Designing a minibinder against a cyanobacterial response regulator domain

How can a small protein cover a surface that is both oily and charged? This site, on a response regulatory domain-containing protein from Cyanobacteriota, mixes leucines, methionines and aromatic rings with carboxylates and exposed backbone. Burying the nonpolar groups pays, but any polar group buried alongside them needs a partner to replace water.

The target sequence is: MIDKLLSSNRETQAKFGAVSPTGSSRKRILIVEDNSLNRLMLEDYLGFCGYQVLSLPTADKFFEEIARFQPDLILLDLKLPGIDGYTLLEQLKAKPNLQHIPVIIVSAFAFRMDRQRAFNLGACRYFIKPVDLTELKTAIYDQLSHELKD

The starting binder, 73 residues with two helices facing the site, is: MEETEEELEEEVEFSLRFLKMVAKRFERIRRRFRRLDPEVRRQIDQYIEWVKEQLLRAMARLEKKKKKKKKKQ

Structure prediction before any mutation:
């Protein structure tokens, strides 16, 4: 019920947020997060920041939705139902047409080995839950600003 | 890179606006639906508390910056 009530508002925001005032399209962020409350907060916050946002509760349609949504950046939880997030990151970075998309990891795993493995597989940033939204916003902006220089 | 006091003030204001937007959305839901399932009500409260914590973190960063400035004067 709560997701349906909030989904109505998100659909309205997504419709009106497709075009940037500067003439470039709004940046698109794909979120993969299985916890419904965390997913809702991230989607609301990043929508409020001005991004076009699509969120997925599982990896089931991950590559299908990338093709449809064309994200400029991905937020990826490492612990997902049915698949290891490291495996998903590796699969993404193995695809020549998708390997350019920056991936920020958001994870409950705090060990140095988990961070190093994510970076070795091509993640650009790593956040430990609970996420500081201000720091996440800054990191996303920085990554998308580097993309603009190309 | 060290954020300026002005940048931290802007982040506090941004976080406050986000909290107000979230609170306003759920106030409209509570008025439209006279009785909510207790579990839905609990989830709304948890979400609002999480957003409040983000505001408190932004305020703490600003206060810490102000204390450093006073010590150097």
């Amino acid at each position: 019920m709560i997701d349906k009530l909030l989904s109505s508002n998100r659909e309205t925001q997504a419709k009106f947020g497709a075009v940037s005032p500067t003439g470039s399209s709004r940046k698109r962020i794909l979120i993969v997060e299985d916890n419904s409350l965390n997913r809702l907060m991230l989607e609301d916050y990043l929508g409020f920041c001005g991004y076009q946002v699509l969120s997925l509760p599982t990896a089931d349609k991950f590559f299908e939705e990338i093709a449809r949504f064309q994200p400029d950046l991905i937020l990826l939880d490492l612990k997902l139902p049915g698949i290891d997030g490291y495996t998903l990151l590796e699969q993404l970075k193995a695809k020549p047409n998708l390997q350019h998309i920056p991936v920020i990891i958001v994870s409950a795993f705090a060990f140095r080995m988990d961070r190093q493995r994510a970076f070795n597989l091509g993640a650009c940033r790593y956040f430990i839950k609970p996420v500081d939204l201000t720091e996440l916003k800054t990191a996303i902006y920085d990554q998308l600003s580097h993309e603009l220089k190309d | 890179m060290e954020e300026t006091e002005e940048e931290l003030e802007e982040e506090v204001e941004f976080s406050l606006r986000f909290l107000k937007m979230v609170a306003k959305r759920f106030e409209r839901i509570r008025r439209r639906f006279r009785r909510l399932d207790p579990e839905v009500r609990r989830q709304i409260d948890q979400y609002i508390e999480w957003v409040k914590e983000q505001l408190l973190r932004a305020m703490a960063r600003l206060e810490k910056k102000k204390k450093k400035k006073k010590k150097k004067q």

All structures and binding effects here are predicted by computation, and none is measured. Each design is made from the current lead, initially the starting binder, and compared with it. Residues belong to the binder unless assigned to the target.

Q: What does F14->V/F18->W/R61->I do?

A: Predicted binding is much weaker, and no reliable complex emerges. In the lead, F14 and F18 on the first helix share target Y45 and F48, while R61 on the second pairs with target D132. Shrinking one ring, enlarging the other and removing a charge could each contribute.

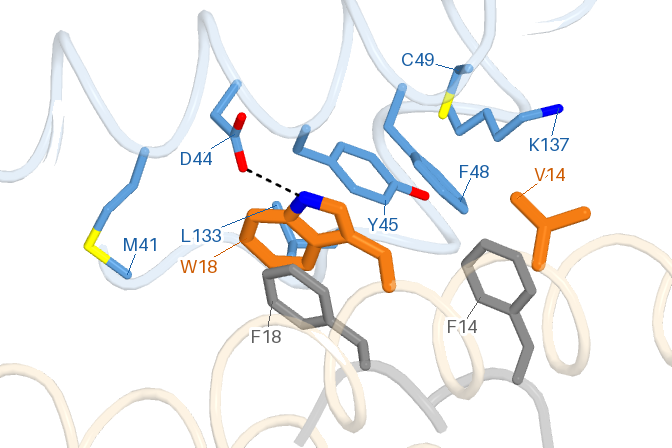
F18->W and F14->V near target Y45 and F48, with old side chains gray, new ones orange and target residues blue. Each close-up shows one of several predicted models, with close polar atoms joined by dashes; the discussion ignores those that don't recur across predictions.

Q: How does Q54->A fare?

A: The calculation disfavors it. Q54, on the second helix, hydrogen bonds to the backbone of target V131 and L133. Alanine still rests on L133 but has no amide, so those lost bonds are the likely cost.

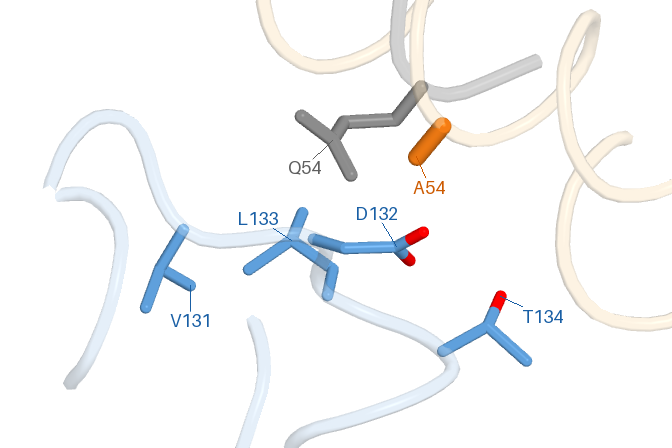
Q54->A beside target V131 and L133.

Q: What about E3->K/R57->L/R61->K?

A: The combination is computed to be favorable and becomes the current lead. In the N-terminal loop, E3 has no lasting partner, whereas K3 forms a salt bridge with target E135. L57 trades a salt bridge to target D132 for packing against it. K61 loses arginine's contacts with target T134 but pairs with both D132 and E135. Although E11 loses its bridge to target K137, the lysines plausibly suit this acidic patch. No single change can be credited.

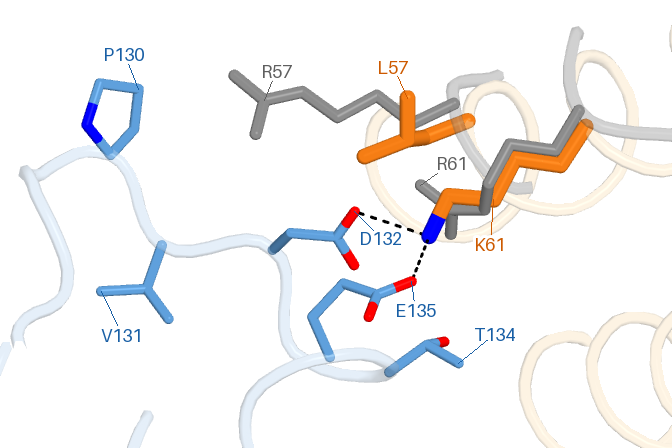
R61->K and R57->L near target D132, T134 and E135.

Q: What happens with Q54->R?

A: It is strongly disfavored by the calculation, which finds no dependable pose. Arginine can donate hydrogen bonds, but it is longer than glutamine and lacks its acceptor oxygen, so it probably cannot match the backbone of target V131 and L133.

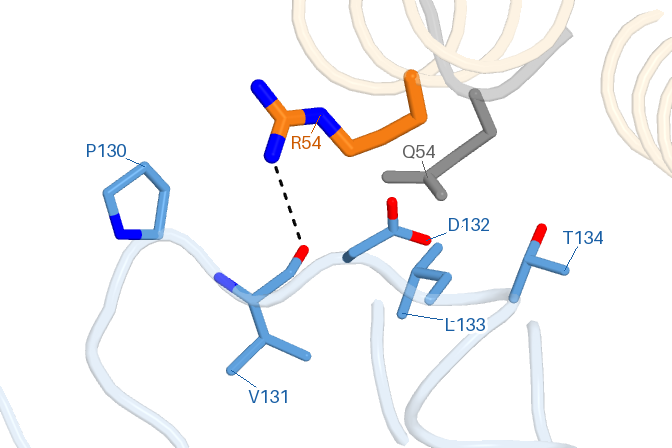
Q54->R beside target V131, D132 and L133.

Q: And R17->F, on the first helix?

A: Predicted binding is far weaker. Like arginine, the new ring lies against target F48, and it also reaches target T12. Elsewhere Y47 regains target L37 while I44 leaves target I2. These modest shifts do not explain so large a loss.

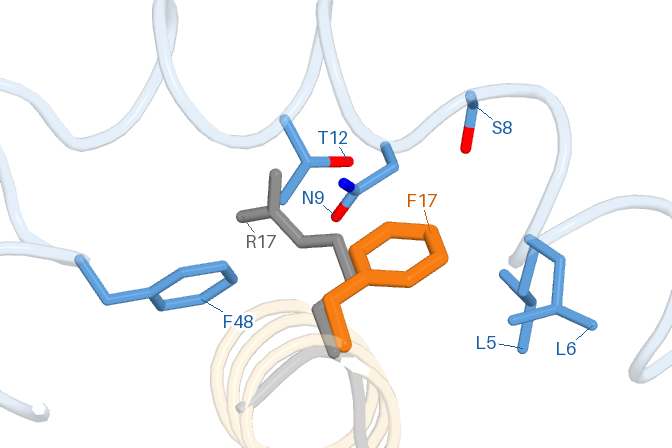
R17->F near target T12 and F48, with the old binder laid onto the new pose.

Q: What follows from F18->A/I29->G/Q43->E?

A: This is computed to be highly unfavorable, with no trustworthy placement of the binder. Alanine removes the ring that covers target D44, Y45 and F48. Glycine removes the side chain against target L5 and N9 and tends to loosen helices. Glutamate puts a charge where Q43 meets the nonpolar target I2. Any of these could matter.

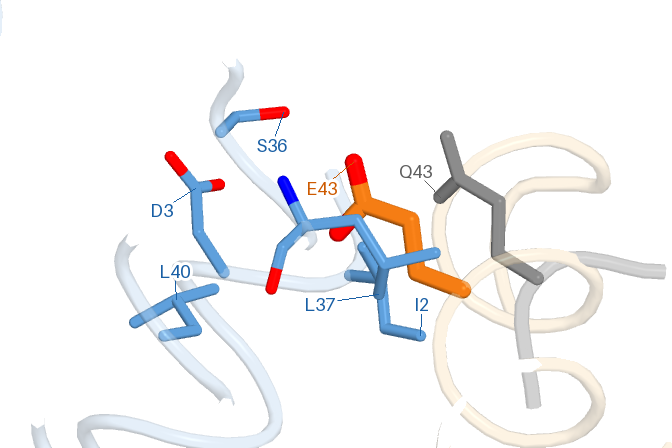
Q43->E near target I2 and D3, with the variant laid onto the earlier design's pose.

Q: Where does Q54->T lead?

A: Predicted binding is weaker. Threonine only grazes target L133 and T134, and seems too short to make glutamine's backbone bonds. W50 picks up a hydrogen bond to the backbone of target V131, apparently without making up the difference.

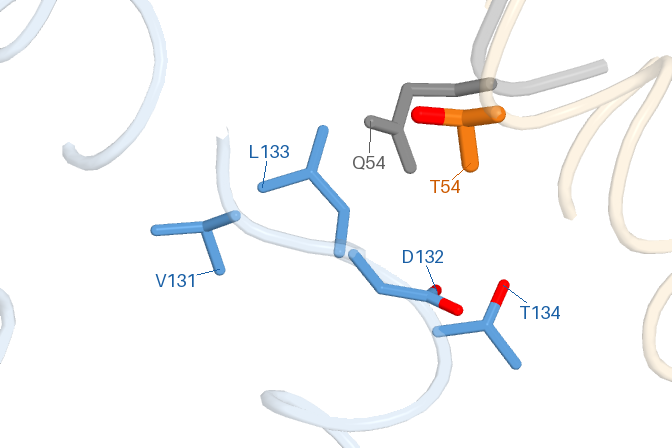
Q54->T beside target V131, L133 and T134.

Q: What comes of E11->D/S15->T?

A: The calculation favors the pair, making this the current lead. Little differs locally on the first helix: position 11 still sits against target T134, and position 15 still only brushes it. However, K3 gains a hydrogen bond to that residue's backbone and contact with target T138, and Y47 returns to target L37. The benefit may therefore be indirect, and belongs to the pair together.

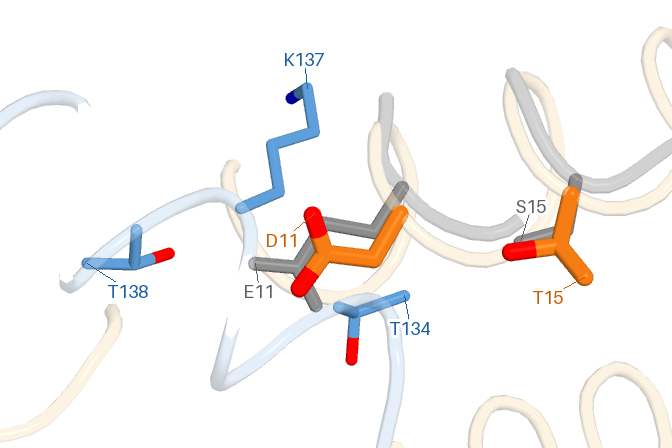
E11->D and S15->T near target T134, K137 and T138.

Q: How does F14->H/R25->D/D37->S compare?

A: Predicted binding is much weaker, and the complex is uncertain. Histidine is more polar than the phenylalanine nestled among target Y45, F48, C49 and K137. Aspartate replaces the first-helix arginine that pairs with target D44, inviting repulsion. D37, in a loop, only skims target M1, so the other changes are likelier suspects.

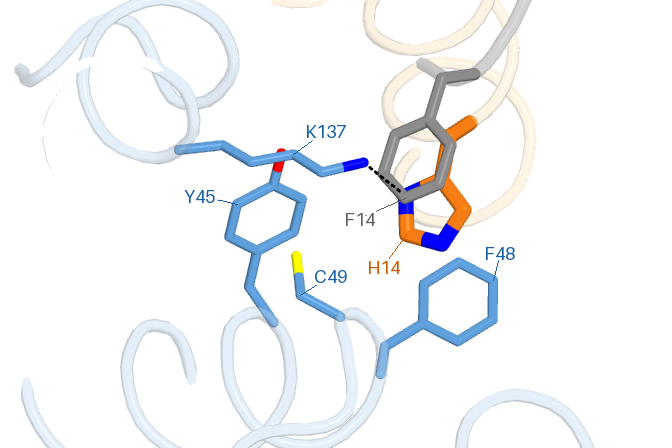
F14->H beside target Y45, F48, C49 and K137.

Q: What is the effect of F18->P/R25->W/I29->V?

A: The calculation heavily disfavors it and yields no convincing pose. Proline removes the ring on target Y45 and F48 and may kink the helix. Tryptophan cannot keep the salt bridge to target D44, and valine trims a side chain already only lightly touching target L5, L6 and N9. Their effects cannot be separated.

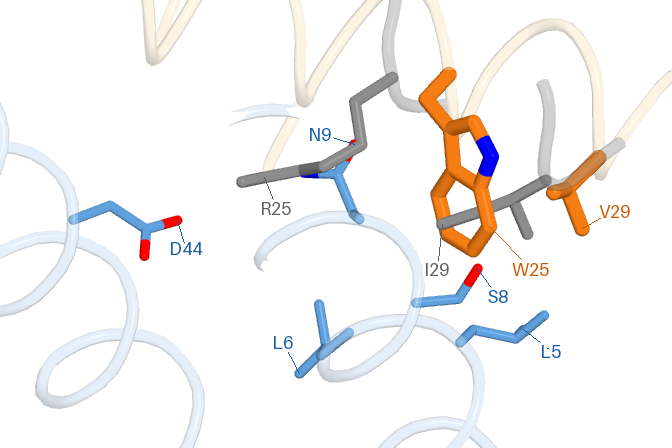
R25->W and I29->V near target L5, L6, N9 and D44.

Q: What about R28->N/Y47->N?

A: These changes are computed to be unfavorable. Position 28 hardly reaches target N9 either way. Y47, on the second helix, spans target L6, L37, L40 and M41 and hydrogen bonds to target D44, while asparagine keeps only M41. Q46 also leaves target L37. Lost coverage is the probable cause, though neither change is isolated.

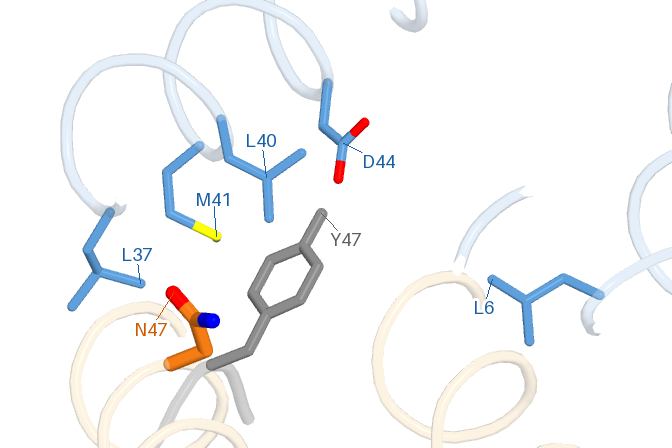
Y47->N near target L37, L40, M41 and D44.

Q: How is Q54->F received?

A: Predicted binding is far weaker, without a credible pose. A phenyl ring might seem to suit target L133, but it offers the nearby backbone no hydrogen bonds and may crowd it.

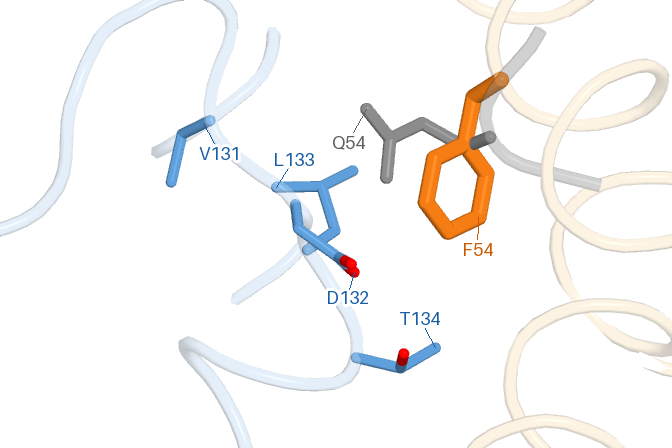
Q54->F near target V131 and L133, with the variant laid onto the earlier design's pose.

Q: What does R17->E do?

A: Predicted binding is essentially unchanged, and the lead keeps arginine. Glutamate also lies against target F48. Charge thus seems to matter little here; given the phenylalanine result, a flexible side chain with a polar tip may be what fits.

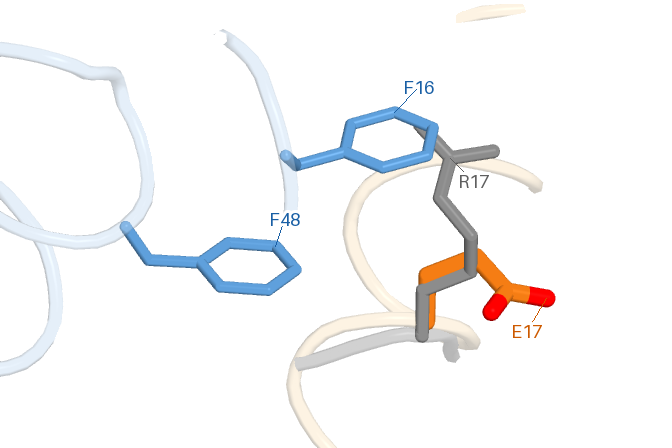
R17->E near target F16 and F48.

Q: And F18->L?

A: It is computed to be strongly unfavorable. Leucine keeps target Y45 and F48 but loses target D44. R17 also leaves target F48, and K3 loses its hold on target T134 and T138. This change stands alone, suggesting that phenylalanine's broad, flat shape matters beyond its oiliness.

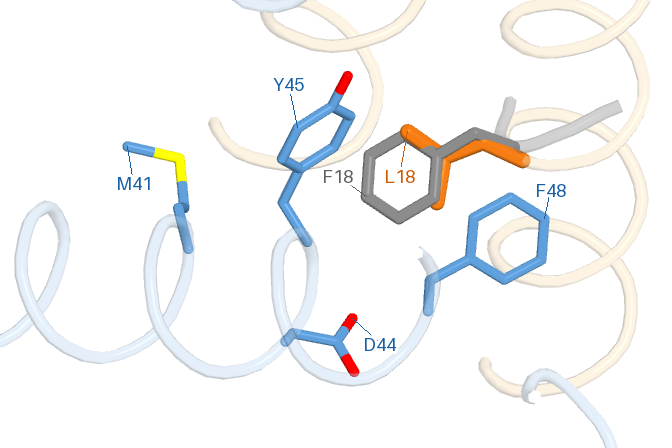
F18->L beside target D44, Y45 and F48.

Q: What happens with W50->M?

A: Predicted binding is stronger, and this becomes the current lead. On the second helix, tryptophan rests on target M41, whereas methionine reaches both M41 and target L37. A flexible chain may fit this nonpolar surface more closely, even though Y47 gives up some packing and D11 approaches the like-charged target E135.

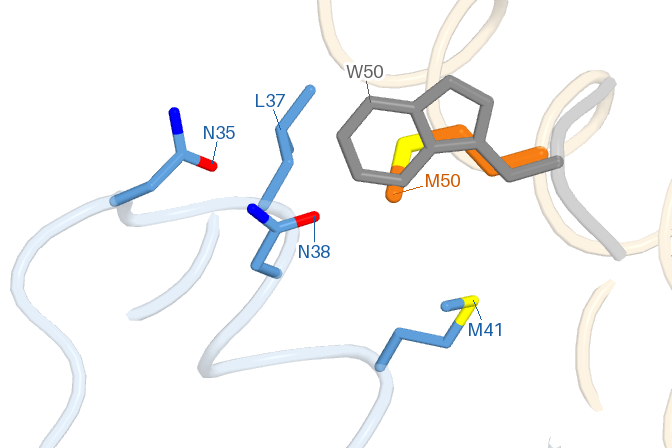
W50->M beside target L37 and M41.

Q: How does R28->F/R32->S/Y47->F fare?

A: The calculation disfavors it by a wide margin. Positions 28 and 32, on the first helix, have no persistent target partner before or after. F47 keeps target L40 and M41 and adds L37, but lacks the hydroxyl that bonds to target D44. K3 also loses its bonds to target T134, E135 and T138. The hydroxyl may matter, but so may the other changes.

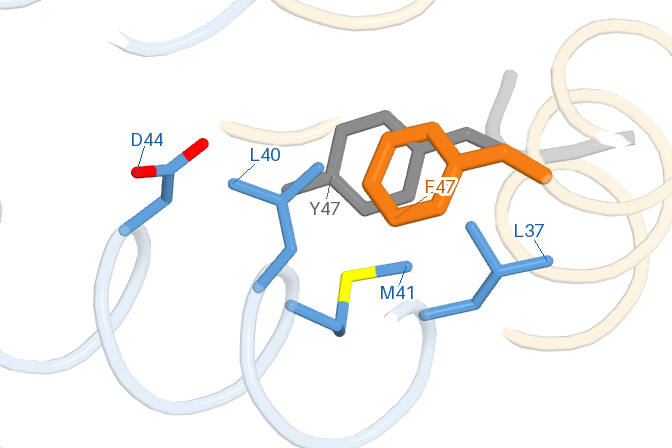
Y47->F near target L37, L40, M41 and D44.

Q: What results from F14->K/L57->M?

A: Predicted binding is weaker. Lysine only grazes target F48, abandoning the rest of phenylalanine's pocket, while methionine sits on target D132 as leucine does. The binder shifts: D11 pairs with target K137, but K3 loses its bonds and approaches that same positive charge. The missing ring is the likelier cause, though it is not tested alone.

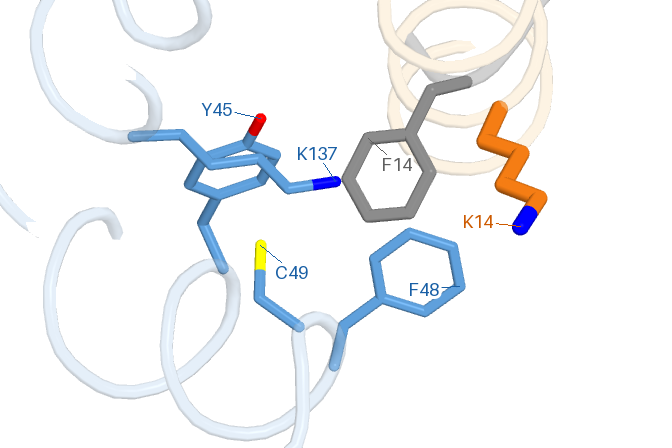
F14->K beside target Y45, F48, C49 and K137.

The best design overall carries E3->K/E11->D/S15->T/W50->M/R57->L/R61->K. Its modelled interface is confident, and its predicted binding is much stronger than the starting binder's.

Its sequence is: MEKTEEELEEDVEFTLRFLKMVAKRFERIRRRFRRLDPEVRRQIDQYIEMVKEQLLLAMAKLEKKKKKKKKKQ

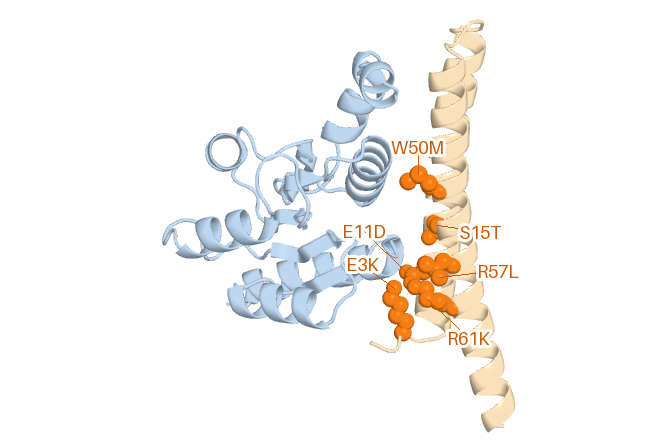
The final complex, with the target pale blue, the binder pale orange and side chains that differ from the start as orange spheres.

So what does this target want? The predictions favor phenylalanine at 18 against target Y45 and F48, and probably at 14 too, although 14 changes only in company. They favor glutamine at 54, whose amide meets the backbone of target V131 and L133, and methionine over tryptophan at 50, against target L37 and M41. Combined changes give less direct support to Y47 and R25 as partners for target D44, and to lysines at 3 and 61 near target D132 and E135. F26, I29, F33 and I44 supply nonpolar cover for the target's N-terminal helix, though none is tested alone.

The predictions argue against shorter or bulkier substitutes for Q54, against trading the ring at 18 for leucine, and against phenylalanine at 17, where either charge is tolerated. Added oiliness alone is not favored: each side chain needs the shape and hydrogen bonding that its own patch of the target calls for.